# Nanobody design against a Paramuricea clavata helix-turn-helix protein

The target was the helicase helix-turn-helix domain-containing protein of Paramuricea clavata, possibly just one domain of it.

Target sequence: MTSVKPNDVHVKGKNIQALKAPYSPNRPSPKKIEAMKIFIKQQLCSFETIARMLNVAIATAEVYTIDGYCSGAPVSYKDLALKLNLGAEDMDVIASQLQKDNDGLRIVQDALKNTYSYNQIRLVLAAMIRGEM

Starting nanobody, numbered sequentially along the chain: QVQLQESGGGLVQAGGSLRLSCAASGTISNVFVMGWYRQAPGKQREWVAGIFDDGDTYYADFVKGRFTISRDNAKNTVFLQMNSLKPEDTAVYYCNRWTFRGPVTEAPWGKGTQVTVSS

This is the structural model for those sequences.
């Protein structure tokens, strides 16, 4: 499976806007930048390791790295999927729902019976938009 | 909206060198990461090298010291010096940028520059 252009991946509704909404026009915090550099350089590095190195909660390290990927960070979505416990079937299920007309990511979560977290869904959406999935 | 234009590709024999350029239509001084990617026919686009806004660099494992990325913020240009080229480096090479302000796909990929390495 390879896609350079997203013409074959149709994302309707407000899903793209959900990716844009978390980002400020300002430069991210120093800890968020450092988390991104650690993950980019050490893609096998766990969220727990990043959290420990930066003295932040594990959930915060997770958000920082997913936000980075959503903004175009040069990392593999497959490495992040592994760390989020997403297998290929999980990603296909999420991708299939994202191709439908959803009014936001909460609707996607509900349609999938709250099986997946917001960040798991954001990862798949970003990979589809980036043309990597 | 900043546009990126790749150049410097060509046909070269194995062991040879090429220098790729990525010219931007506007400032790149505030761009967090500029990067080079490549895509061979029938394969996924893969990351090759990146350079952060503070000059820090990162390379994919297959580079093994053969390539060097650099940036000239005054000229809004990023370079990839490729040495010791191998036939498996044959691909279309693209640059892109990462600004923390939305997905990379908001700025469409350019046409890239073809690199062909003959035996």
């Amino acid at each position: 499976m390879t896609s350079v252009k997203p013409n074959d991946v149709h994302v309707k509704g407000k899903n793209i806007q959900a990716l844009k909404a978390p980002y400020s026009p300002n430069r991210p915090s120093p800890k968020k930048i450092e988390a991104m550099k650690i993950f980019i350089k050490q893609q096998l590095c766990s969220f727990e390791t990043i959290a420990r190195m930066l003295n932040v909660a594990i959930a915060t390290a997770e958000v920082y790295t997913i936000d980075g990927y959503c903004s175009g960070a040069p990392v593999s979505y497959k490495d992040l999927a592994l760390k989020l416990n997403l297998g290929a079937e999980d990603m296909d299920v999420i991708a299939s729902q994202l191709q439908k007309d959803n009014d936001g990511l909460r609707i996607v979560q509900d349609a999938l019976k709250n099986t997946y977290s917001y960040n798991q869904i954001r990862l798949v959406l970003a990979a589809m938009i980036r043309g990597e999935m | 909206q900043v546009q990126l234009q790749e150049s410097g590709g060509g046909l070269v024999q194995a062991g040879g060198s090429l220098r790729l350029s990525c010219a931007a239509s506007g400032t790149i001084s505030n761009v967090f990461v500029m990067g080079w990617y490549r895509q061979a026919p029938g394969k996924q686009r893969e990351w090759v090298a990146g350079i952060f806004d503070d000059g820090d660099t990162y390379y994919a494992d297959f580079v093994k010291g053969r390539f060097t990325i650099s940036r000239d913020n005054a000229k809004n240009t990023v370079f990839l010096q490729m040495n010791s080229l191998k036939p498996e480096d044959t691909a279309v090479y693209y640059c892109n940028r990462w600004t923390f302000r939305g997905p990379v796909t908001e700025a469409p990929w350019g046409k890239g520059t073809q690199v062909t390495v003959s035996s």

All structures and binding effects described here were computed, not measured.

## CDR3 and the acidic turn of CDR2

Step 1 was Glu106Ile in CDR3, and its predicted binding outlook was neutral. Glu106 had formed a salt bridge with the target's Lys20, whereas isoleucine found no stable partner. The salt bridge therefore seemed dispensable. The starting design remained the current lead.

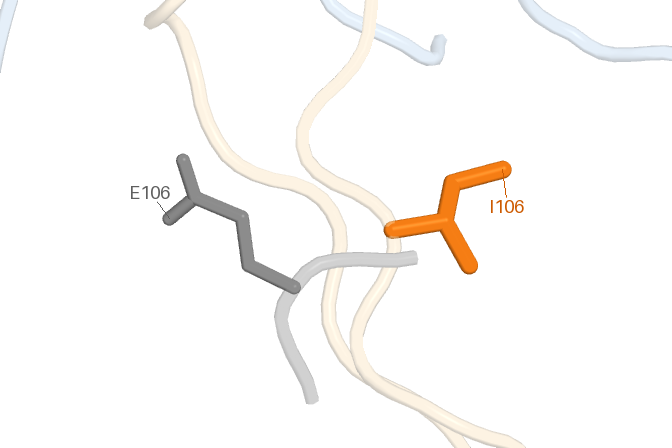
Glu106Ile with the old binder overlaid on the new pose, in the close-up colours of gray for the old side chain, orange for the new and blue for target residues, none of which lay near enough to draw here. The close-ups each come from a single predicted structure, whose polar contacts are dashed; the description keeps to bonds found in a majority of the models.

Step 2 paired Phe100Tyr with Glu106Pro, and the model suggested that affinity stayed about where it was. Phe100 had rested against the target's Pro28, Ile33 and Met36, and the more polar tyrosine kept only Pro28. Pro106 exchanged the salt bridge for packing on the target's Arg130. Neither mutation was kept.

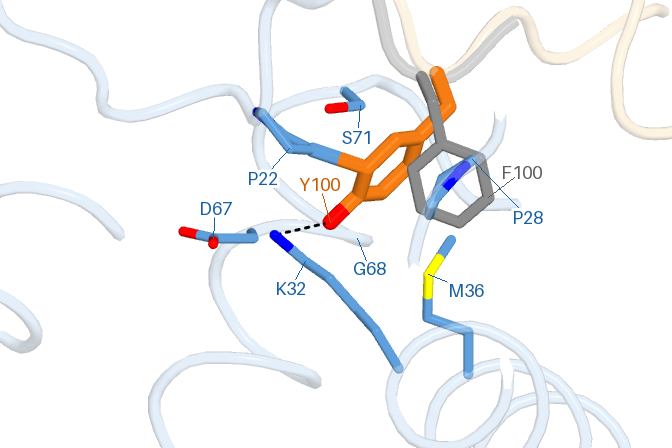
Phe100Tyr among target residues including Pro28, Lys32, Met36 and Ser71.

Step 3, Asp54Leu in CDR2, was predicted to hinder binding. Aspartate had paired with the target's Lys37, while leucine made no lasting contact. The pose shifted, and the binder's Trp98 lost the target's Ile40. A negative charge probably suited this lysine-bearing helix better than a hydrocarbon, and Asp54 stayed.

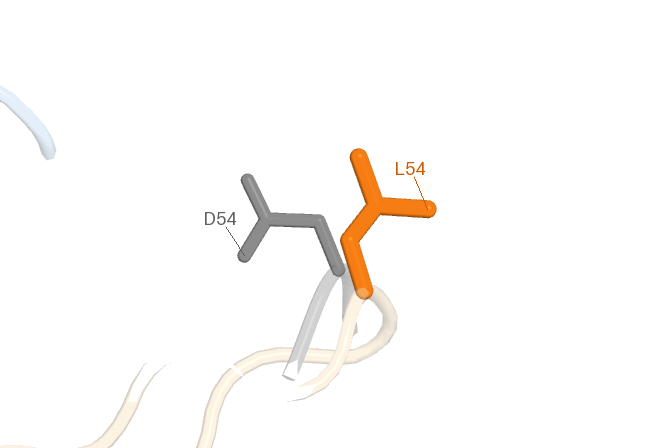
Asp54Leu with the old binder overlaid on the new pose and no target residue close enough to show.

Step 4 combined Phe100Glu and Thr105Val, after which predicted binding was far better than that of the current lead. Glu100 gave up phenylalanine's packing and only grazed the target's Asn26 to Pro28. Val105 brushed the target's Ser24, where threonine had lain against Ile129 and Arg130.

The gain more likely came from a shift in pose that brought the framework against the target's C-terminal end. The binder's Tyr37 hydrogen-bonded to Arg130, its Gln44 packed on Met133, and its Arg45 made a backbone-to-backbone hydrogen bond with Gly131. The salt bridge from the binder's Asp53 to the target's Arg27 was lost. Neither mutation could be credited alone, and both entered the current lead.

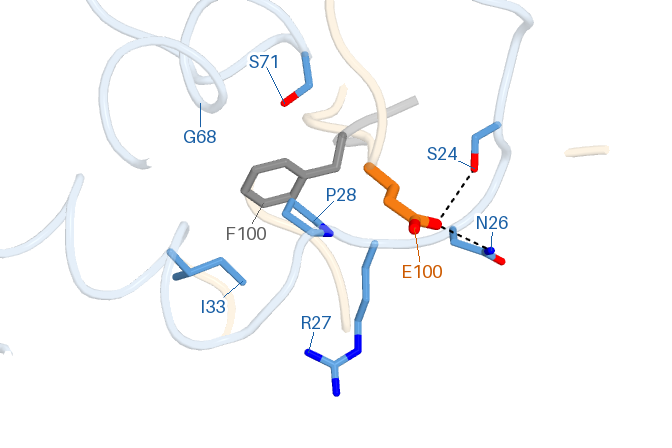
Phe100Glu beside target residues including Ser24, Asn26, Arg27 and Pro28.

## CDR1, the CDR2 aromatics and the base of CDR3

Step 5, Gly35Phe in CDR1, had a negative predicted binding outlook. Glycine had only skimmed the target's Pro74, and phenylalanine packed against it. However, the pose moved and the binder's Trp47 lost the target's Val75. The ring may have taken up room needed for that target loop to sit close. Gly35 was retained.

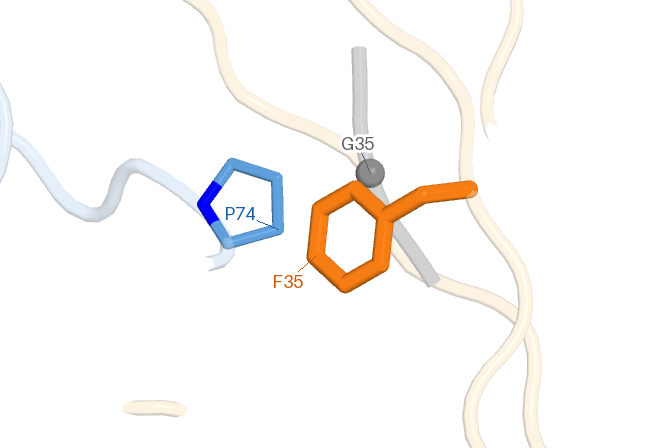
Gly35Phe next to the target's Pro74.

Step 6 was Ala107Asn in CDR3, which the model suggested left affinity higher than before. Neither side chain held a steady contact with the target. Elsewhere, the binder's Arg45 hydrogen-bonded to the backbone of the target's Pro6, Tyr94 packed on that proline, and the Trp109 backbone bonded to the target's Asn7. The effect appeared indirect, perhaps through the shape of the loop's base. Asn107 joined the current lead.

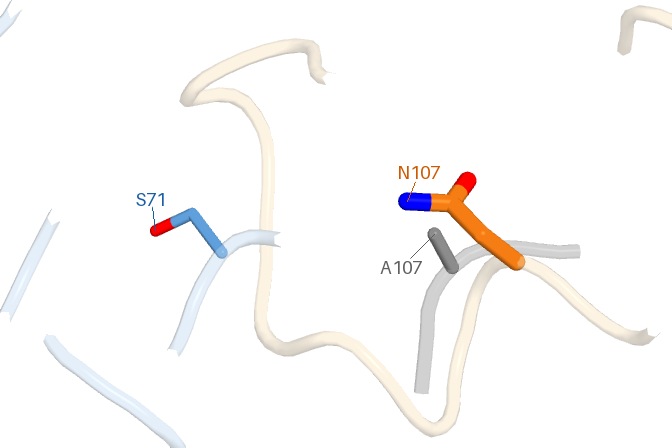
Ala107Asn near the target's Ser71.

Step 7 introduced Phe52Pro and Tyr58Ile in CDR2, which together were predicted to hinder binding severely. Pro52 kept the target's Ile40 and Lys41 but lost Lys37. Tyr58 had packed on the target's Ile40 and Pro74 and hydrogen-bonded to the Pro74 backbone. Isoleucine, lacking a hydroxyl, lay against Ile40, Gln43 and Leu44 instead. The pose shifted and the binder's Trp47 also left Pro74. The two effects could not be separated, and both mutations were dropped.

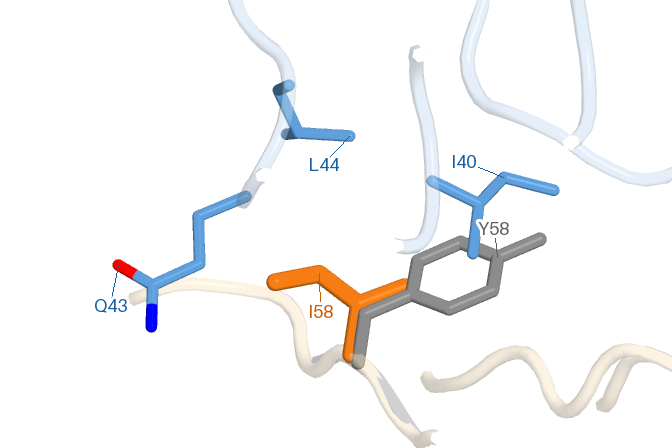
Tyr58Ile with the target's Ile40, Gln43 and Leu44, the old binder overlaid on the new pose.

Step 8 was Pro108Lys in CDR3, and predicted binding afterwards was far worse than that of the current lead. Proline had only grazed the target's Asn7, and lysine found no partner. In the altered pose, the binder's Arg45 lost hydrogen bonds to the backbones of the target's Pro6 and Arg130. Proline's rigidity may have helped set the course of the loop, and it was kept.

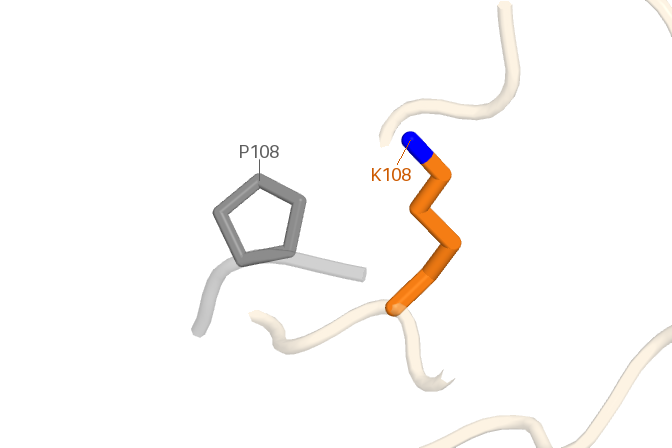
Pro108Lys with the old binder overlaid on the new pose and no target residue within drawing range.

## Along CDR3 and into CDR1

Step 9, Glu100Pro, had a strongly negative predicted binding outlook. Both residues packed on the target's Pro28, so the local contact did not explain the result. The pose changed, costing hydrogen bonds from the binder's Arg45 and Tyr58 to the target backbone. Proline restricts the main chain and lacks an amide hydrogen, which may have suited this part of the loop poorly. Glu100 stayed.

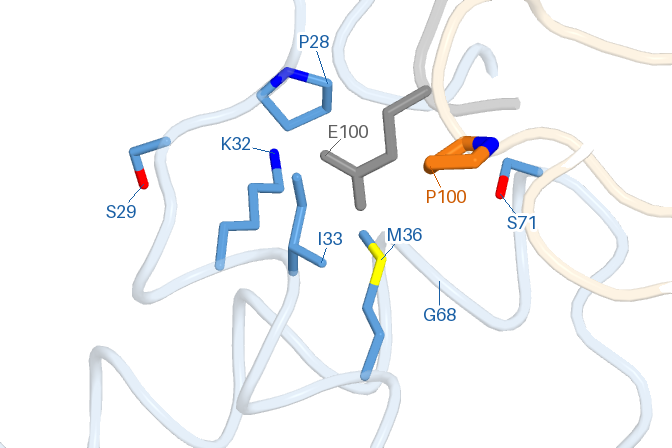
Glu100Pro among target residues including Pro28, Ser29, Lys32 and Ile33.

Step 10 was Pro103Gln, and the model suggested that it lowered affinity. Proline had packed on the target's Lys20, whereas glutamine only brushed Cys70. The binder's Arg45, Tyr94 and Trp109 all lost contact with the target's Pro6. As at position 108, a proline may have been shaping CDR3, and the current lead kept it.

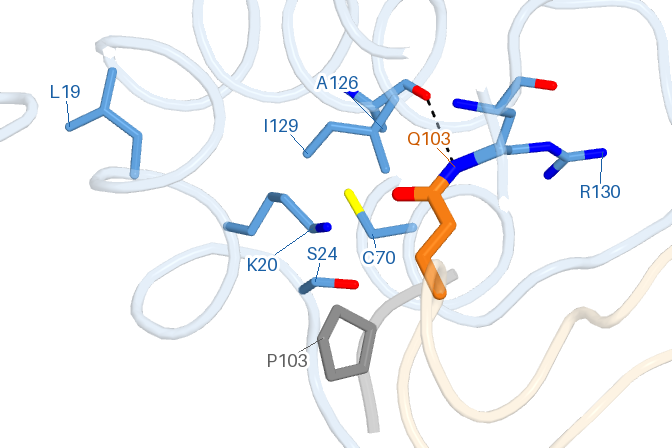
Pro103Gln with target residues including Leu19, Lys20 and Cys70.

Step 11 combined Met34Phe in CDR1 with Trp98Thr in CDR3, and was predicted to hinder binding greatly. Met34 had scarcely reached the target's Pro74, and phenylalanine made no steady contact. Trp98 had spanned the target's Ile33, Met36, Gly68 and Ser71 to Pro74, of which threonine reached only Ser71 and Gly72. The pose shifted, and new salt bridges from the binder's Asp53 and Asp56 did not compensate. Losing the broad indole ring was the likelier cause, though it was not tested alone. The pair was discarded.

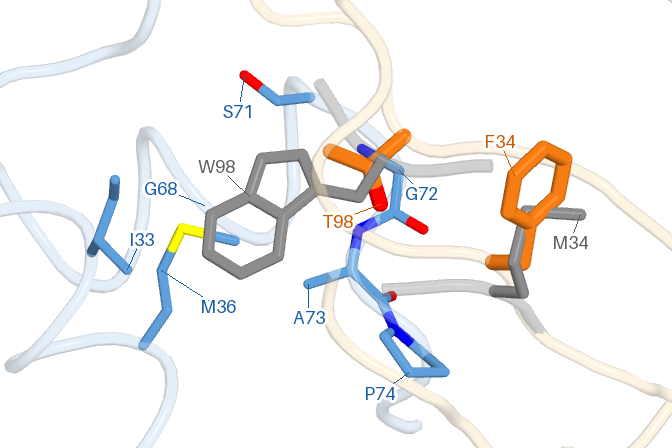
Trp98Thr and Met34Phe with target residues including Ile33, Met36, Ser71 and Pro74.

Step 12 repeated Glu106Ile, and this time predicted binding was better than that of the current lead. Glutamate by then hardly reached the target's Lys20, while isoleucine packed on Ser71 and Arg130. The pose adjusted, bringing the binder's Val33 and Phe52 onto the target's Ile33. The same mutation had been neutral in step 1, so the intervening changes had probably placed position 106 where a nonpolar side chain could pack. The bond from the binder's Arg45 to the target's Pro6 disappeared, suggesting that it was not essential. Ile106 was carried forward.

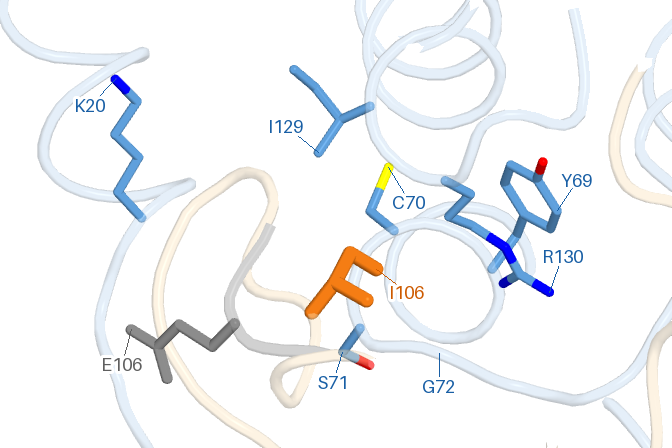
Glu106Ile among target residues including Lys20, Ser71, Ile129 and Arg130.

## CDR2 and the neighbouring CDR1

Step 13, Tyr58Thr, had a strongly negative predicted binding outlook. Threonine kept the target's Ile40 but lost both the packing on Pro74 and the hydrogen bond to its backbone. Backbone hydrogen bonds from the binder's Thr99 and Glu100 also went. As isoleucine had hinted in step 7, a shorter side chain apparently could not span from helix to loop, even with a hydroxyl. Tyr58 remained.

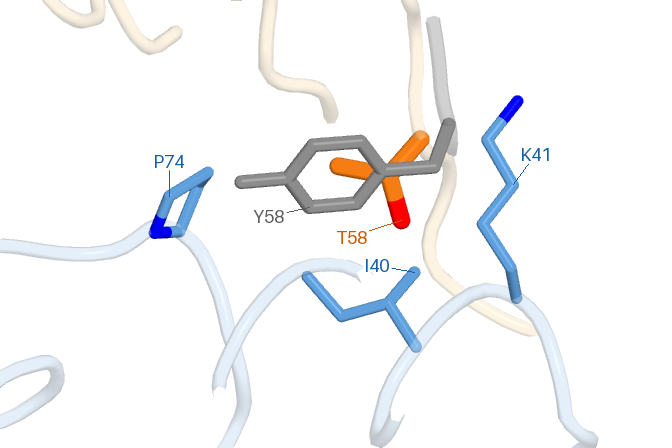
Tyr58Thr with the target's Ile40, Lys41 and Pro74.

Step 14 paired Phe52Glu with Asp54Asn, and the model suggested that affinity fell far below its previous level. Phe52 had covered the target's Ile33, Met36, Lys37 and Ile40, and Asp54 had formed a salt bridge with Lys37. The variant could not be placed reliably on the target, so its contacts were unknown. Putting a charge on a largely nonpolar patch and neutralizing the aspartate were both plausible causes. Neither mutation was kept.

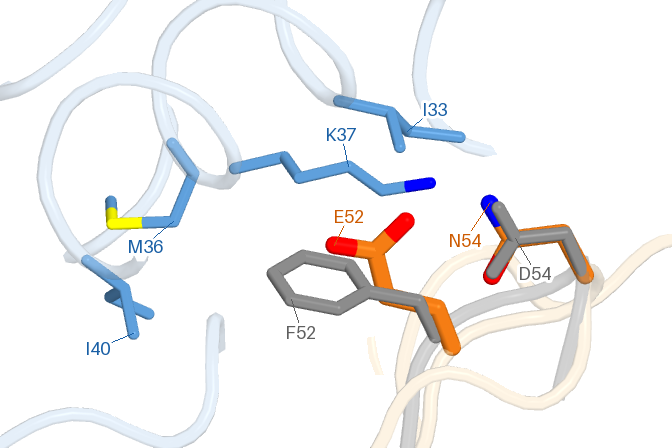
Phe52Glu and Asp54Asn overlaid on the earlier design's pose, with the target's Ile33, Met36, Lys37 and Ile40.

Step 15, Val33Asn in CDR1, was predicted to hinder binding. Valine had packed on the target's Ile33 and Pro74, while asparagine only grazed Pro28 and Ile33. The binder's Trp47 lost its hydrogen bond to the Pro74 backbone, though new bonds appeared elsewhere. A polar amide was probably a poor fit between two nonpolar residues, and Val33 stayed.

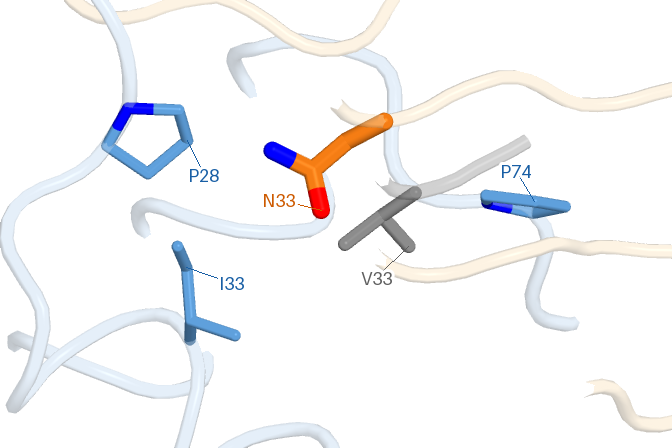
Val33Asn with the target's Pro28, Ile33 and Pro74.

## CDR3 and the centre of the binding face

Step 16 was Arg101Ser, after which predicted binding was better than that of the current lead. Arginine had lain against the target's Ser24, whereas serine hydrogen-bonded to Lys32. The binder's Trp98 gained packing on the target's Pro74, although backbone hydrogen bonds from Glu100 and Pro103 were lost. A small neutral hydroxyl plausibly suited the lysine's surroundings better than another positive charge. Ser101 entered the current lead.

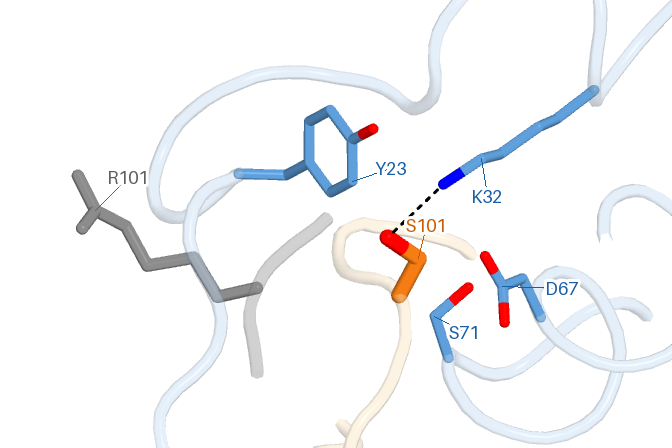
Arg101Ser with the target's Tyr23, Lys32, Asp67 and Ser71, the old binder overlaid on the new pose.

Step 17 combined Gly35Pro and Ile106Ala, with a strongly negative predicted binding outlook. Pro35 lost glycine's faint contact with the target's Pro74, and Ala106 packed on the target's Ile129 in place of Ser71 and Arg130. The binder's Tyr37 and Trp47 each lost an interaction with Pro74. Either a distorted strand at 35 or reduced bulk at 106 could have been responsible, and both mutations were dropped.

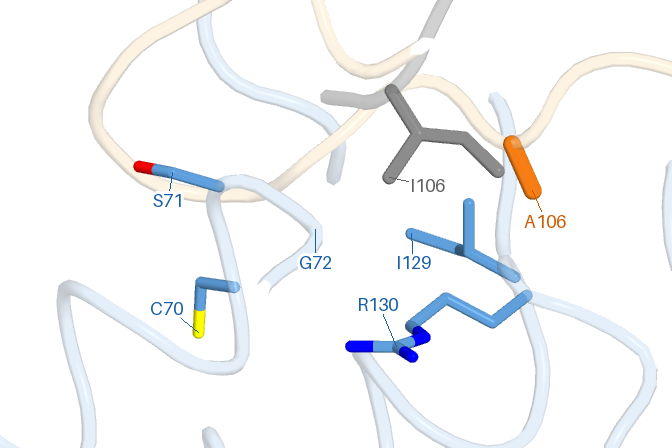
Ile106Ala among target residues including Ser71, Ile129 and Arg130.

Step 18 was Phe52Leu, which the model suggested left affinity lower than before. Phenylalanine had packed on the target's Lys37, and leucine reached Ile40 and Lys41 as well. The pose shifted, however: the binder's Asp54 switched from Lys37 to Lys41, its Asp53 took up Lys37, and its Val33 left the target's Ile33. The flat ring may have positioned CDR2 in a way that wider contact could not replace. Phe52 was retained.

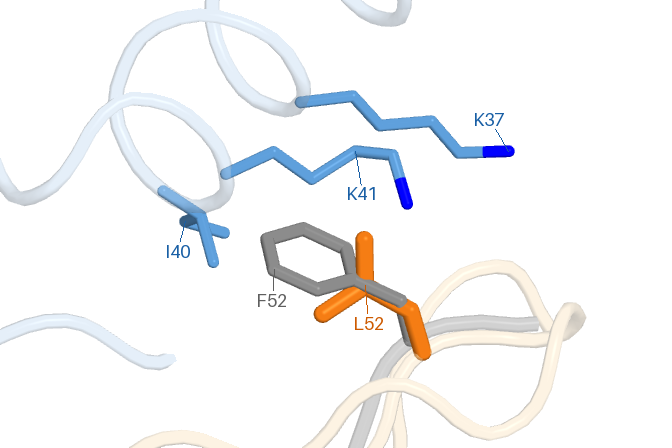
Phe52Leu with the target's Lys37, Ile40 and Lys41, the old binder overlaid on the new pose.

## The resulting interface

The best design came from step 16 and carried Phe100Glu, Arg101Ser, Thr105Val, Glu106Ile and Ala107Asn, all in CDR3. It was predicted to bind far better than the starting nanobody, and its interface was modelled with confidence.

Final sequence: QVQLQESGGGLVQAGGSLRLSCAASGTISNVFVMGWYRQAPGKQREWVAGIFDDGDTYYADFVKGRFTISRDNAKNTVFLQMNSLKPEDTAVYYCNRWTESGPVVINPWGKGTQVTVSS

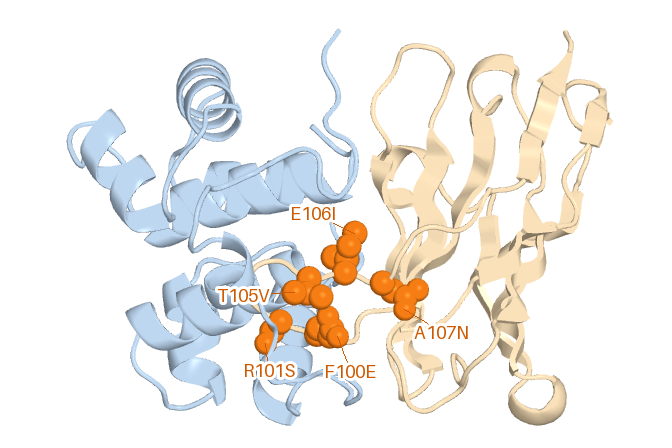
The whole final complex, with the target in pale blue, the binder in pale orange and the side chains that differ from the start as orange spheres.

The predictions favored a close, largely aromatic fit around the target's Pro74 loop and the helix carrying Ile33, Met36 and Ile40. On the binder, this meant a broad tryptophan at 98, a tyrosine at 58 reaching from Ile40 to the Pro74 backbone, phenylalanine at 52 and a nonpolar valine at 33. Glycine at 35 appeared to leave room for the framework's Tyr37 and Trp47 to meet Pro74.

The target's basic residues were matched by acidic or small polar partners. The binder's Asp53, Asp54 and Asp56 paired with Arg27, Lys37 and Lys41 respectively, and its Ser101 bonded to Lys32. Of the aspartates, only Asp54 was tested.

At the target's C-terminal end, the favored pose let the binder's Tyr37, Gln44 and Arg45 form hydrogen bonds along Arg130 to Met133. Nonpolar CDR3 side chains filled in nearby, with Val104 against the target's Leu125, Ala126 and Ile129, and Ile106 against Ser71 and Arg130. Glu100, Val105, Asn107 and the prolines at 103 and 108 may have served mainly to shape the loop.

The predictions argued against shrinking the aromatics at 52 and 58, and probably 98, filling position 35, making 33 polar or removing the charge at 54. They also disfavored proline at 100 and replacing the prolines at 103 and 108.